Designing a minibinder for an Erysipelothrix gamma-glutamylcyclotransferase

The binder covers a patch of loops and a short helix on its target, a gamma-glutamylcyclotransferase from Erysipelothrix. The patch mixes acidic side chains with aromatic and aliphatic ones. All structures and binding effects here are computed, with none measured in a laboratory.

Target: MSDQLFVYGSLMKNFYNYDKYLRGHVVAIEDGYVSGTLYDMPYKGYPALLDGTTRVHGEVITVKDINAVLPAMDAMEGFFGKDDDEYKRIPREVTLNSGEVITLDVYFYHAHDFDIYFEEQAILIPNGDWRDFKENHHNK

Starting binder, 70 residues: MTEFERAVAEFFDLLDRLRRDEGLPYPEERNMVAEFYKKLTPEQREYFRARLRQFVREQTAKGYPKPEER

Computed backbone of the complex, before any changes:
């Protein structure tokens, strides 16, 4: 069993949550994508992944021991198994640049009906690439 | 004005004061909203969402909420 994660936001290499949760645990990083719809949430500073048909770009990160990192990451993502959780960790097919398809858990956003900031302020990222989105806004 | 409508007005007035005077971060605001919301009937939730939408628009005109504290 592979100790692998798919990440598409602040847990990607060169973002602060990578440094906080993954640095020192990483064996390999490979680019990949999942099907979905990606939004930026400027009021939070990180993205939301919902169901959809676009290619959402991210990184498959292989870690030495998934059990050493996953509990802290779940807590950071607000995944506790409760109805009002912000994110849920859900298995999805991830396509690597090689064309290989693997099934990995992915953090999906739960846009609750009380989540009016999401309804009013979330910004669609049409090309599904949060790194590109942040670099374009960051360069101004 | 019903007792519920007044409680909702007081709740949003509190959130506004906490943001203005204490710098209430978004995650704490979200938790307060979620806790208030989960206790409501479906009819009350519809009313609350309409008022929350107004609050969000007013607050965004003043700037986004503070991100999570370090």
């Amino acid at each position: 069993m592979s100790d692998q994660l798919f990440v598409y936001g602040s847990l990607m290499k060169n973002f602060y949550n990578y440094d906080k949760y993954l640095r020192g645990h990483v064996v390999a990083i490979e680019d990949g994508y999942v099907s979905g719809t990606l939004y930026d949430m400027p009021y939070k500073g990180y993205p939301a992944l919902l169901d959809g048909t676009t290619r959402v770009h991210g990184e498959v990160i292989t870690v030495k021991d998934i059990n050493a990192v996953l509990p802290a990451m779940d807590a950071m993502e607000g995944f506790f198994g409760k109805d009002d959780d912000e994110y849920k960790r859900i298995p999805r097919e991830v396509t690597l640049n090689s064309g290989e398809v693997i099934t990995l858990d992915v953090y999906f956003y739960h846009a609750h009906d009380f989540d009016i900031y999401f309804e009013e302020q979330a910004i669609l990222i049409p090309n599904g690439d949060w790194r590109d989105f942040k670099e374009n806004h960051h360069n101004k | 004005m019903t007792e519920f409508e007044r409680a909702v007005a007081e709740f949003f007035d509190l959130l506004d004061r906490l943001r203005r005077d204490e710098g209430l971060p978004y995650p704490e605001e979200r938790n307060m909203v979620a806790e208030f919301y989960k206790k409501l009937t479906p009819e009350q939730r519809e009313y609350f969402r309409a008022r929350l939408r107004q609050f969000v628009r007013e607050q965004t005109a003043k700037g986004y909420p503070k991100p999570e504290e370090r």

Each mutant is built on the baseline, the best design so far, and compared with it. Changed residues always belong to the binder, and the residues they touch belong to the target.

R30, in helix 2, forms a salt bridge with E86, hydrogen-bonds to the D84 backbone and rests on F114. T60, in helix 3, touches Q121. How does the R30K, T60H mutant compare with the baseline?

Prediction: It falls far short. K30 loses these contacts but stays near the target's positive K44, and H60 only grazes Q121. Lysine keeps the charge, so arginine's broad, hydrogen-bonding tip may matter, though T60H could share the blame.

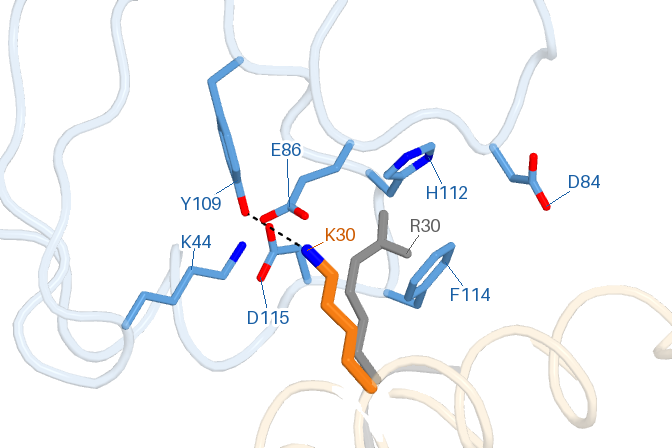
R30K beside target K44, D84, E86 and F114, with the old side chain gray, the new one orange and target residues blue. Here and below, any dashes link polar atoms that lie close in one sampled model; a bond that most other predictions lack is treated as absent in the text.

In helix 3, R49 forms a salt bridge with D113 and L52 lies against I116. Which direction does binding move with R49G and L52F?

Prediction: Sharply downward. No reliable bound arrangement emerges. Glycine removes the charge pair and may loosen the helix.

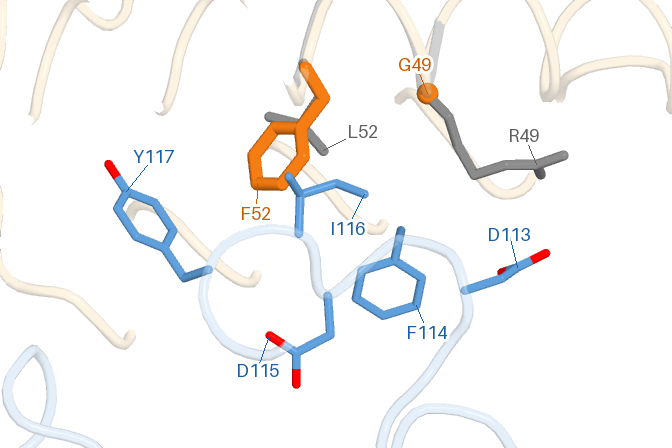
R49G and L52F laid onto the baseline pose, near target D113, I116 and Y117.

R19 in helix 1 and E29 in helix 2 hydrogen-bond to Y117, A34 touches F114, and D16 has no steady partner. Do D16E, R19Q, E29S and A34V affect binding?

Prediction: They don't appear to. Both hydrogen bonds go, while V34 adds contact with D84. Either the bonds are worth little or the valine offsets their loss.

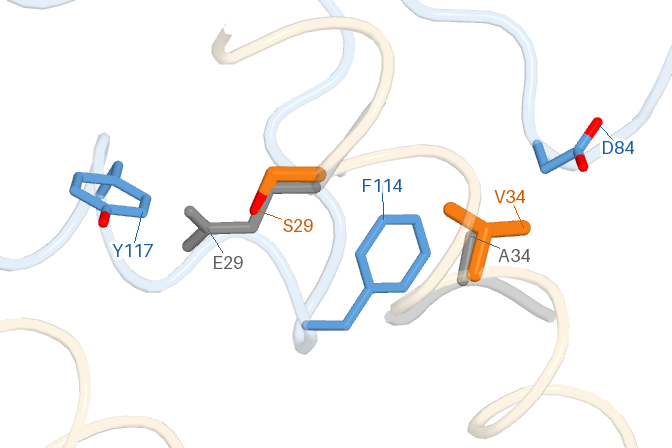
A34V and E29S with target D84, F114 and Y117.

R30 and R49 pair with the acidic E86 and D113. What do R30E and R49A do to binding?

Prediction: They erode it severely, leaving no dependable complex. Removing both charge pairs and pointing a glutamate at an acidic loop is the likely cause.

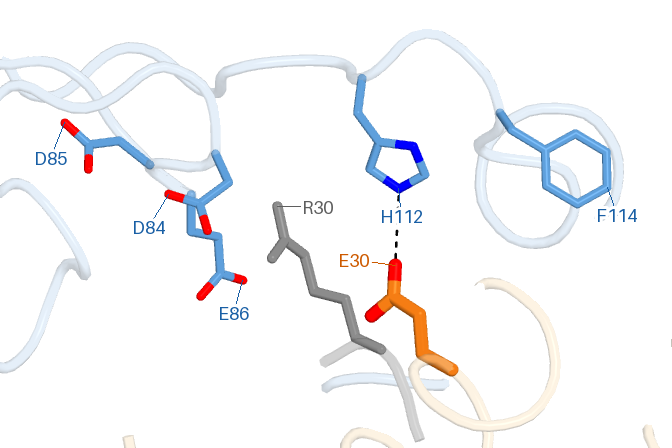
R30E beside target D84, D85 and E86.

A34 touches F114, while loop residues P25 and E68 and helix 3's Q54 have no steady partners. Do P25V, A34V, Q54E and E68D improve, impair or maintain binding?

Prediction: They likely improve it, and this mutant becomes the baseline. V34 reaches D84 as well as F114, D68 brushes K44 and G45, and the binder's V33 leaves F114. Valine may fill the space better, but it brought no net gain in its earlier combination, so credit stays with the set.

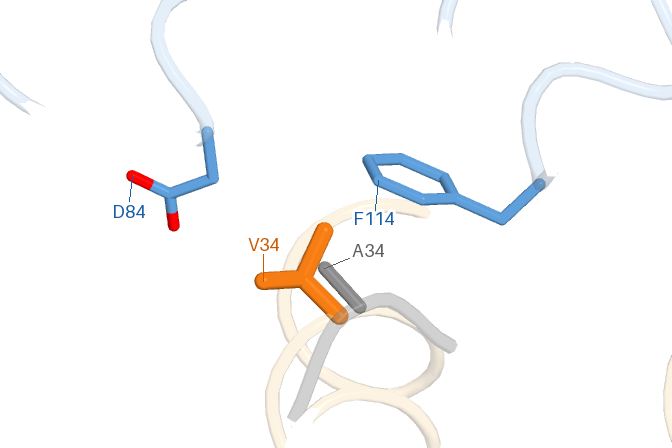
A34V against target D84 and F114.

Y26, in helix 2, lies against Y43, K44 and Y117, and L52 touches I116. How does the Y26Q, L52Y mutant compare with the baseline?

Prediction: It falls far below, with no trustworthy placement on the target. One ring is removed and another added near Y117, but there are no dependable contacts to explain the drop.

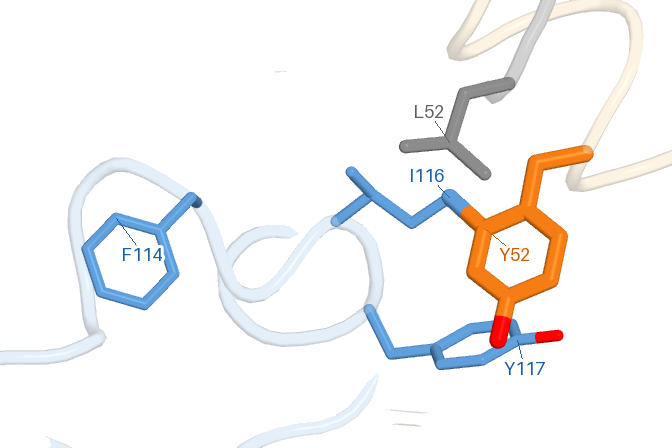
L52Y near target F114, I116 and Y117.

E29 hydrogen-bonds to Y117, R49 and R57 form salt bridges with D113 and E120, and loop residue P65 touches Y43 and Y117. Which way does binding move with E29M, R49H, R57Y and P65Q?

Prediction: Steeply downward, and the binder finds no settled position. Losing positive charge opposite the two acids is a plausible reason.

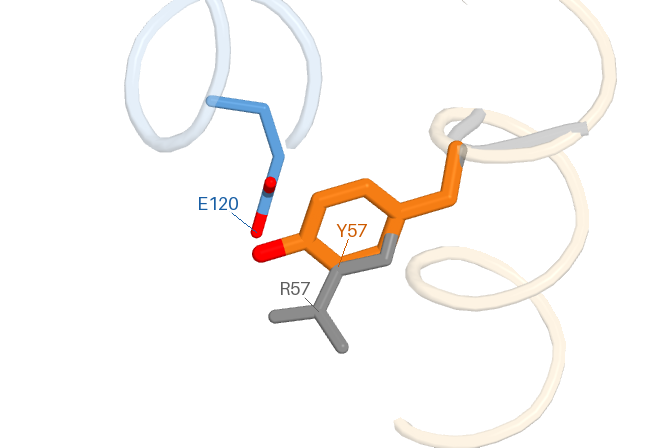
R57Y laid onto the baseline pose, beside target E120.

E29 bonds to Y117, L52 touches I116, V56 in helix 3 rests on I116, Y117 and E120, and D68 brushes K44 and G45. Do E29M, L52M, V56I and D68V affect binding?

Prediction: Apparently not, so the baseline stays. Both methionines touch Y117, I56 keeps valine's partners, and V68 makes a backbone hydrogen bond with P42. The binder's R53 loses its salt bridge to E120, so gains and losses may cancel.

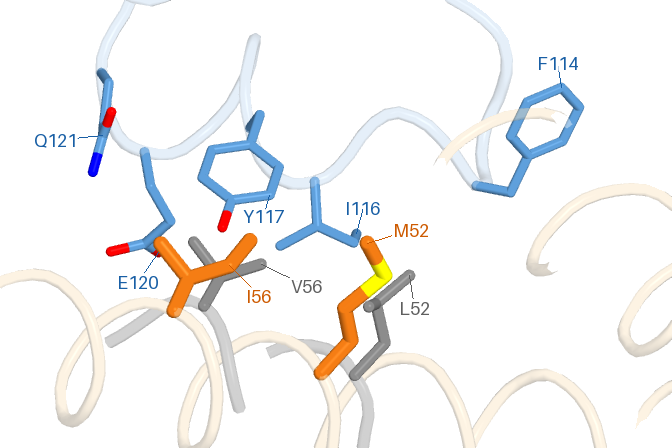
V56I and L52M with target I116, Y117 and E120.

Y26 contacts Y43, K44 and Y117, while its neighbor P27 has no steady partner. What do Y26Q and P27S do to binding?

Prediction: They leave it about as is, and are not kept. Q26 gives up Y117 but hydrogen-bonds to K44, and the binder's terminal R70 reaches Y46 and E86. These polar contacts may compensate for the ring.

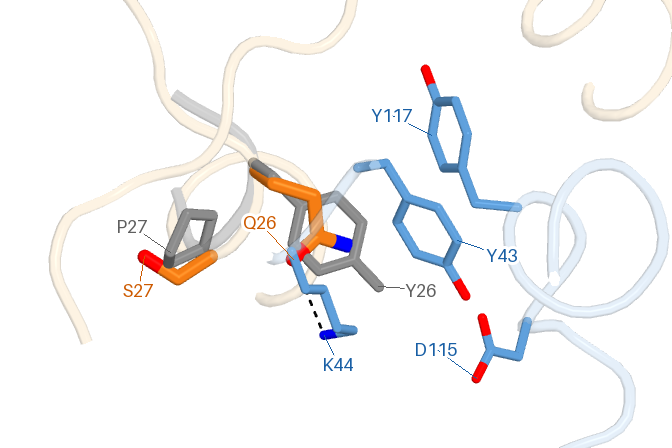
Y26Q and P27S near target Y43, K44 and Y117.

E29 bonds to Y117, and L52 sits on I116. Do E29V and L52F improve, impair or maintain binding?

Prediction: They likely impair it. V29 hardly reaches Y117, while F52 spreads across I116, Y117, E120 and Q121. The binder shifts and its R30 loses hold of D84 and E86, which may cost more than the new packing gains.

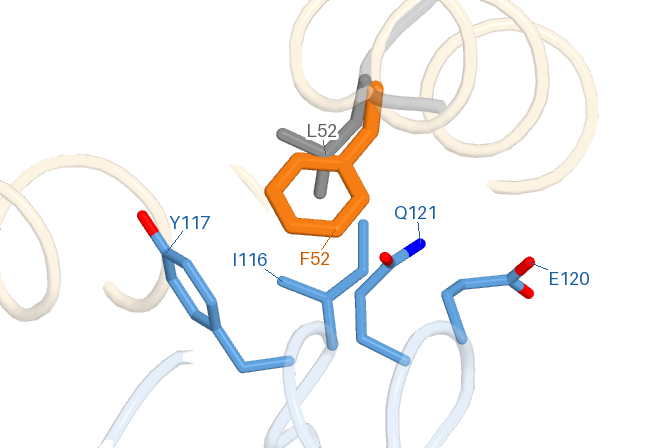
L52F with target I116, Y117, E120 and Q121, the old binder laid onto the new pose.

P27 makes no steady contact, and L52 touches only I116. How does the P27S, L52Y mutant compare with the baseline?

Prediction: It outperforms the baseline and replaces it. Y52 covers both I116 and Y117, a surface suited to an aromatic ring, and S27 stays out of contact. Since L52Y fared badly alongside Y26Q, any benefit from the ring seems to depend on helix 2.

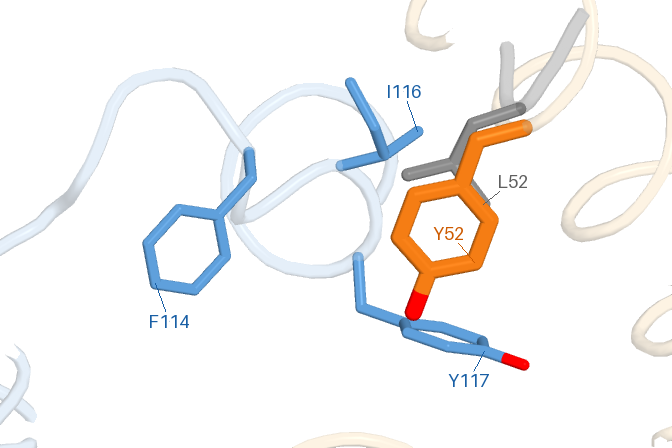
L52Y beside target F114, I116 and Y117.

Y26 lies on Y43, K44 and Y117, and E29 hydrogen-bonds to Y117. Which direction does binding move with Y26Q and E29V?

Prediction: Upward, and both changes are carried forward. Q26 touches only Y117 and V29 has no steady partner, but the binder's R70 now bonds to the P42 backbone and rests on Y43. That tail contact may help. Q26 and Y52 did poorly together before, so S27, V29 or both seem to alter how the pair behaves.

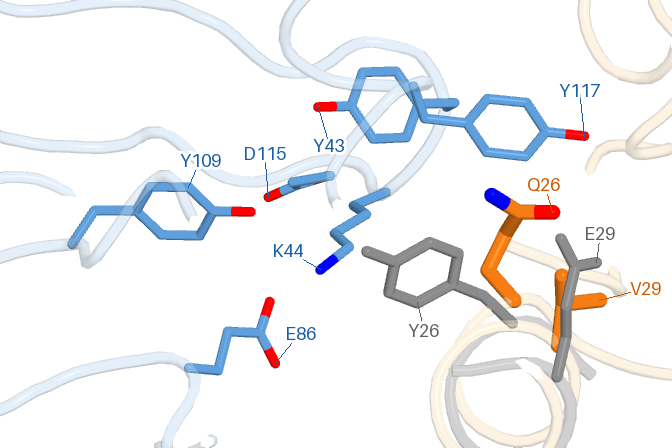
Y26Q and E29V near target Y43, K44 and Y117.

Y37, in helix 2, hydrogen-bonds to D113 and lies on F114. R53, in helix 3, rests on I116 and forms salt bridges with E119 and E120. Do Y37V and R53P affect binding?

Prediction: They seem to weaken it greatly, and no credible complex forms. Valine lacks tyrosine's reach and hydroxyl, while proline removes the charge and probably distorts the helix.

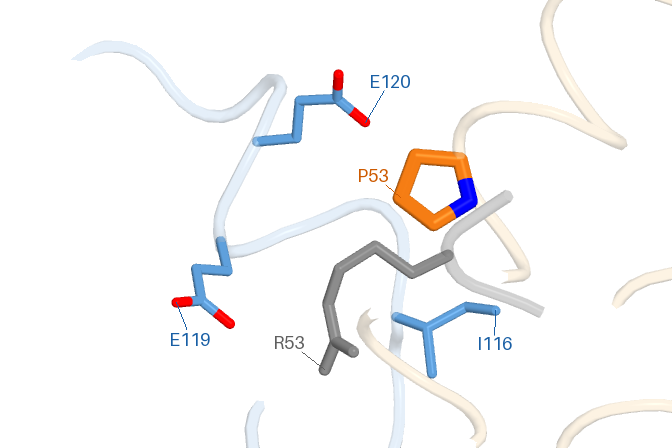
R53P with target I116, E119 and E120.

Q26 touches Y117, R53 pairs with E119 and E120, T60 now hydrogen-bonds to Q121, and R70 holds the P42 to K44 loop. What do Q26L, R53K, T60P and R70V do to binding?

Prediction: They erode it badly, leaving the binder's position uncertain. Two arginines are lost and a proline enters helix 3, any of which could be responsible.

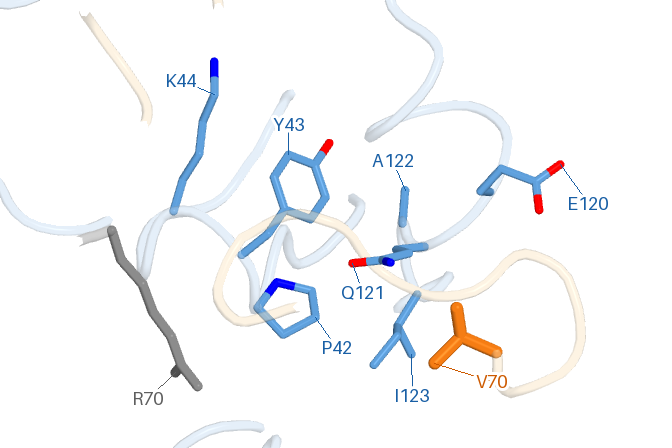
R70V laid onto the baseline pose, near target P42, Y43 and K44.

Q26 touches Y117, while R49 pairs with D113 and rests on I116. Do Q26M and R49E improve, impair or maintain binding?

Prediction: They likely impair it heavily, with no reliable fit. E49 would face a like charge at D113, and every mutant lacking R49 has dropped steeply.

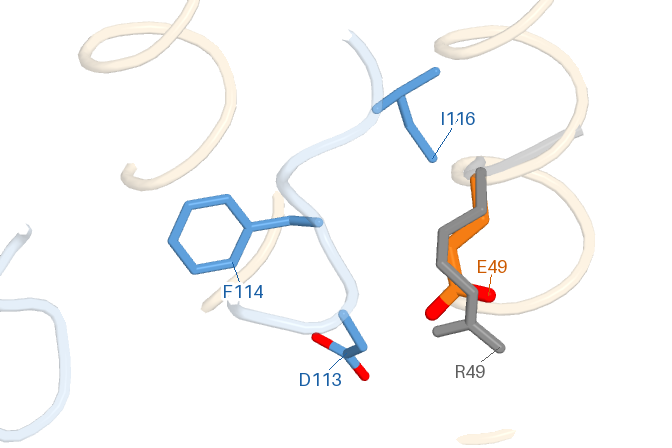
R49E laid onto the baseline pose, beside target D113, F114 and I116.

R53 bridges to E119 and E120, and R70 bonds to the P42 backbone. How does the R53K, R70Q mutant compare with the baseline?

Prediction: It falls well short, and no convincing complex emerges. Lysine may span two glutamates less well than arginine, or the tail may lose its grip.

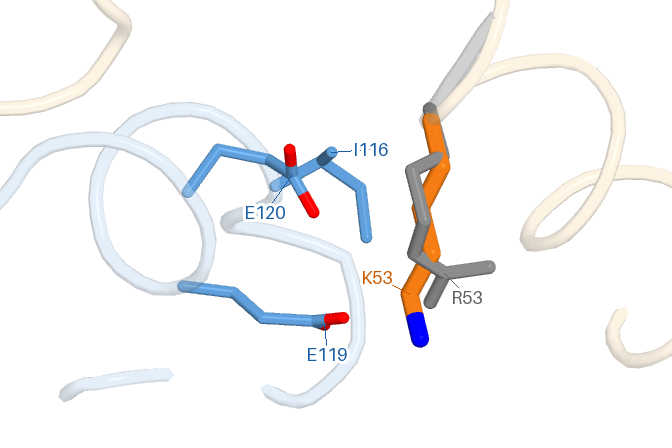
R53K laid onto the baseline pose, with target I116, E119 and E120.

R30 contacts D84, E86 and F114, Y52 covers I116 and Y117, and P65 and R70 both touch Y43. Which way does binding move with R30H, Y52S, P65A and R70H?

Prediction: Far downward. The binder shifts, H30 makes only glancing contacts, S52 keeps just I116, A65 lets go, and H70 moves to Y46. The binder's Y37 also loses its bond to D113. The shorter side chains probably leave too little to hold the original position.

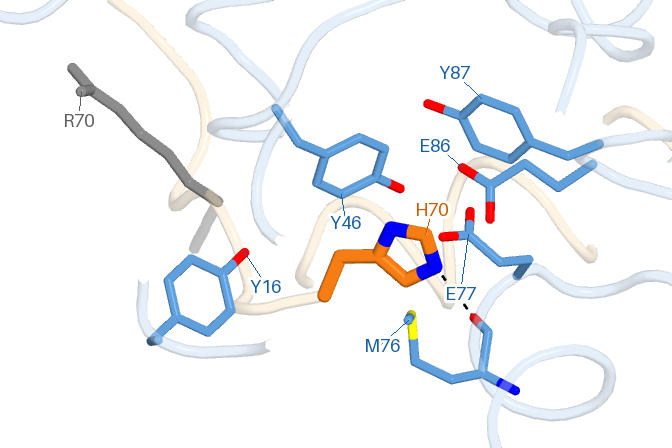
R70H near target Y16, Y46 and E86, the old binder laid onto the new pose.

R53 lies on I116 and pairs with E119 and E120, while R70 rests on Y43 and K44. Do R53Y and R70Q affect binding?

Prediction: They seem to weaken it drastically, with no dependable placement. Tyrosine cannot form the salt bridges, though the loss of R70 may also contribute.

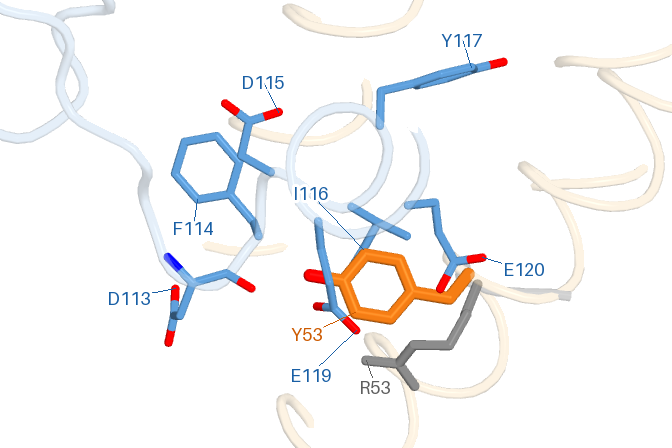
R53Y laid onto the baseline pose, near target I116, E119 and E120.

The best design carries P25V, Y26Q, P27S, E29V, A34V, L52Y, Q54E and E68D. It is predicted to bind far better than the start, with a confidently modelled interface.

Final binder: MTEFERAVAEFFDLLDRLRRDEGLVQSEVRNMVVEFYKKLTPEQREYFRARYREFVREQTAKGYPKPDER

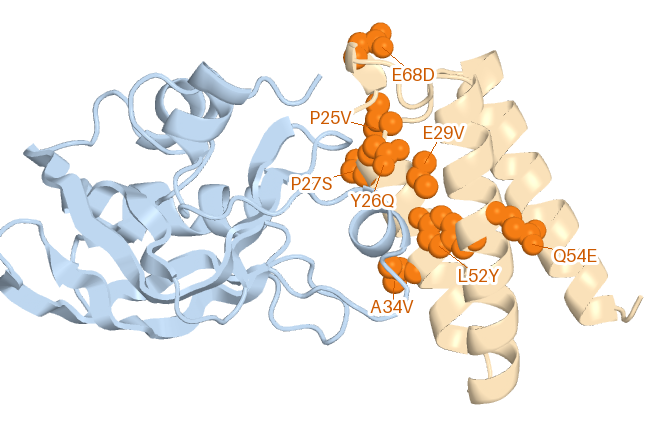
The final complex, with the target pale blue, the binder pale orange and side chains that differ from the start as orange spheres.

The predictions favor a binder that covers the target's F114, I116 and Y117 and meets the surrounding acids with arginine. That means binder R30 at the D84 to E86 loop, R49 at D113, and R53 at E119 and E120. Every mutant that replaces one of these drops sharply in predicted binding, although none tests a single change alone. Binder R57 at E120, Y37 at D113 and F114, and R70 at the P42 loop also look worth keeping, on less direct evidence.

For packing, the predictions favor valine at binder position 34, valine or isoleucine at 56, and tyrosine at 52 in the company of S27. Positions 26 and 29 accept varied side chains depending on their neighbors, and the hydrogen bond from 29 to target Y117 looks dispensable. They disfavor acids facing the target's acids, lysine or histidine as stand-ins for the key arginines, and proline or glycine within helix 3.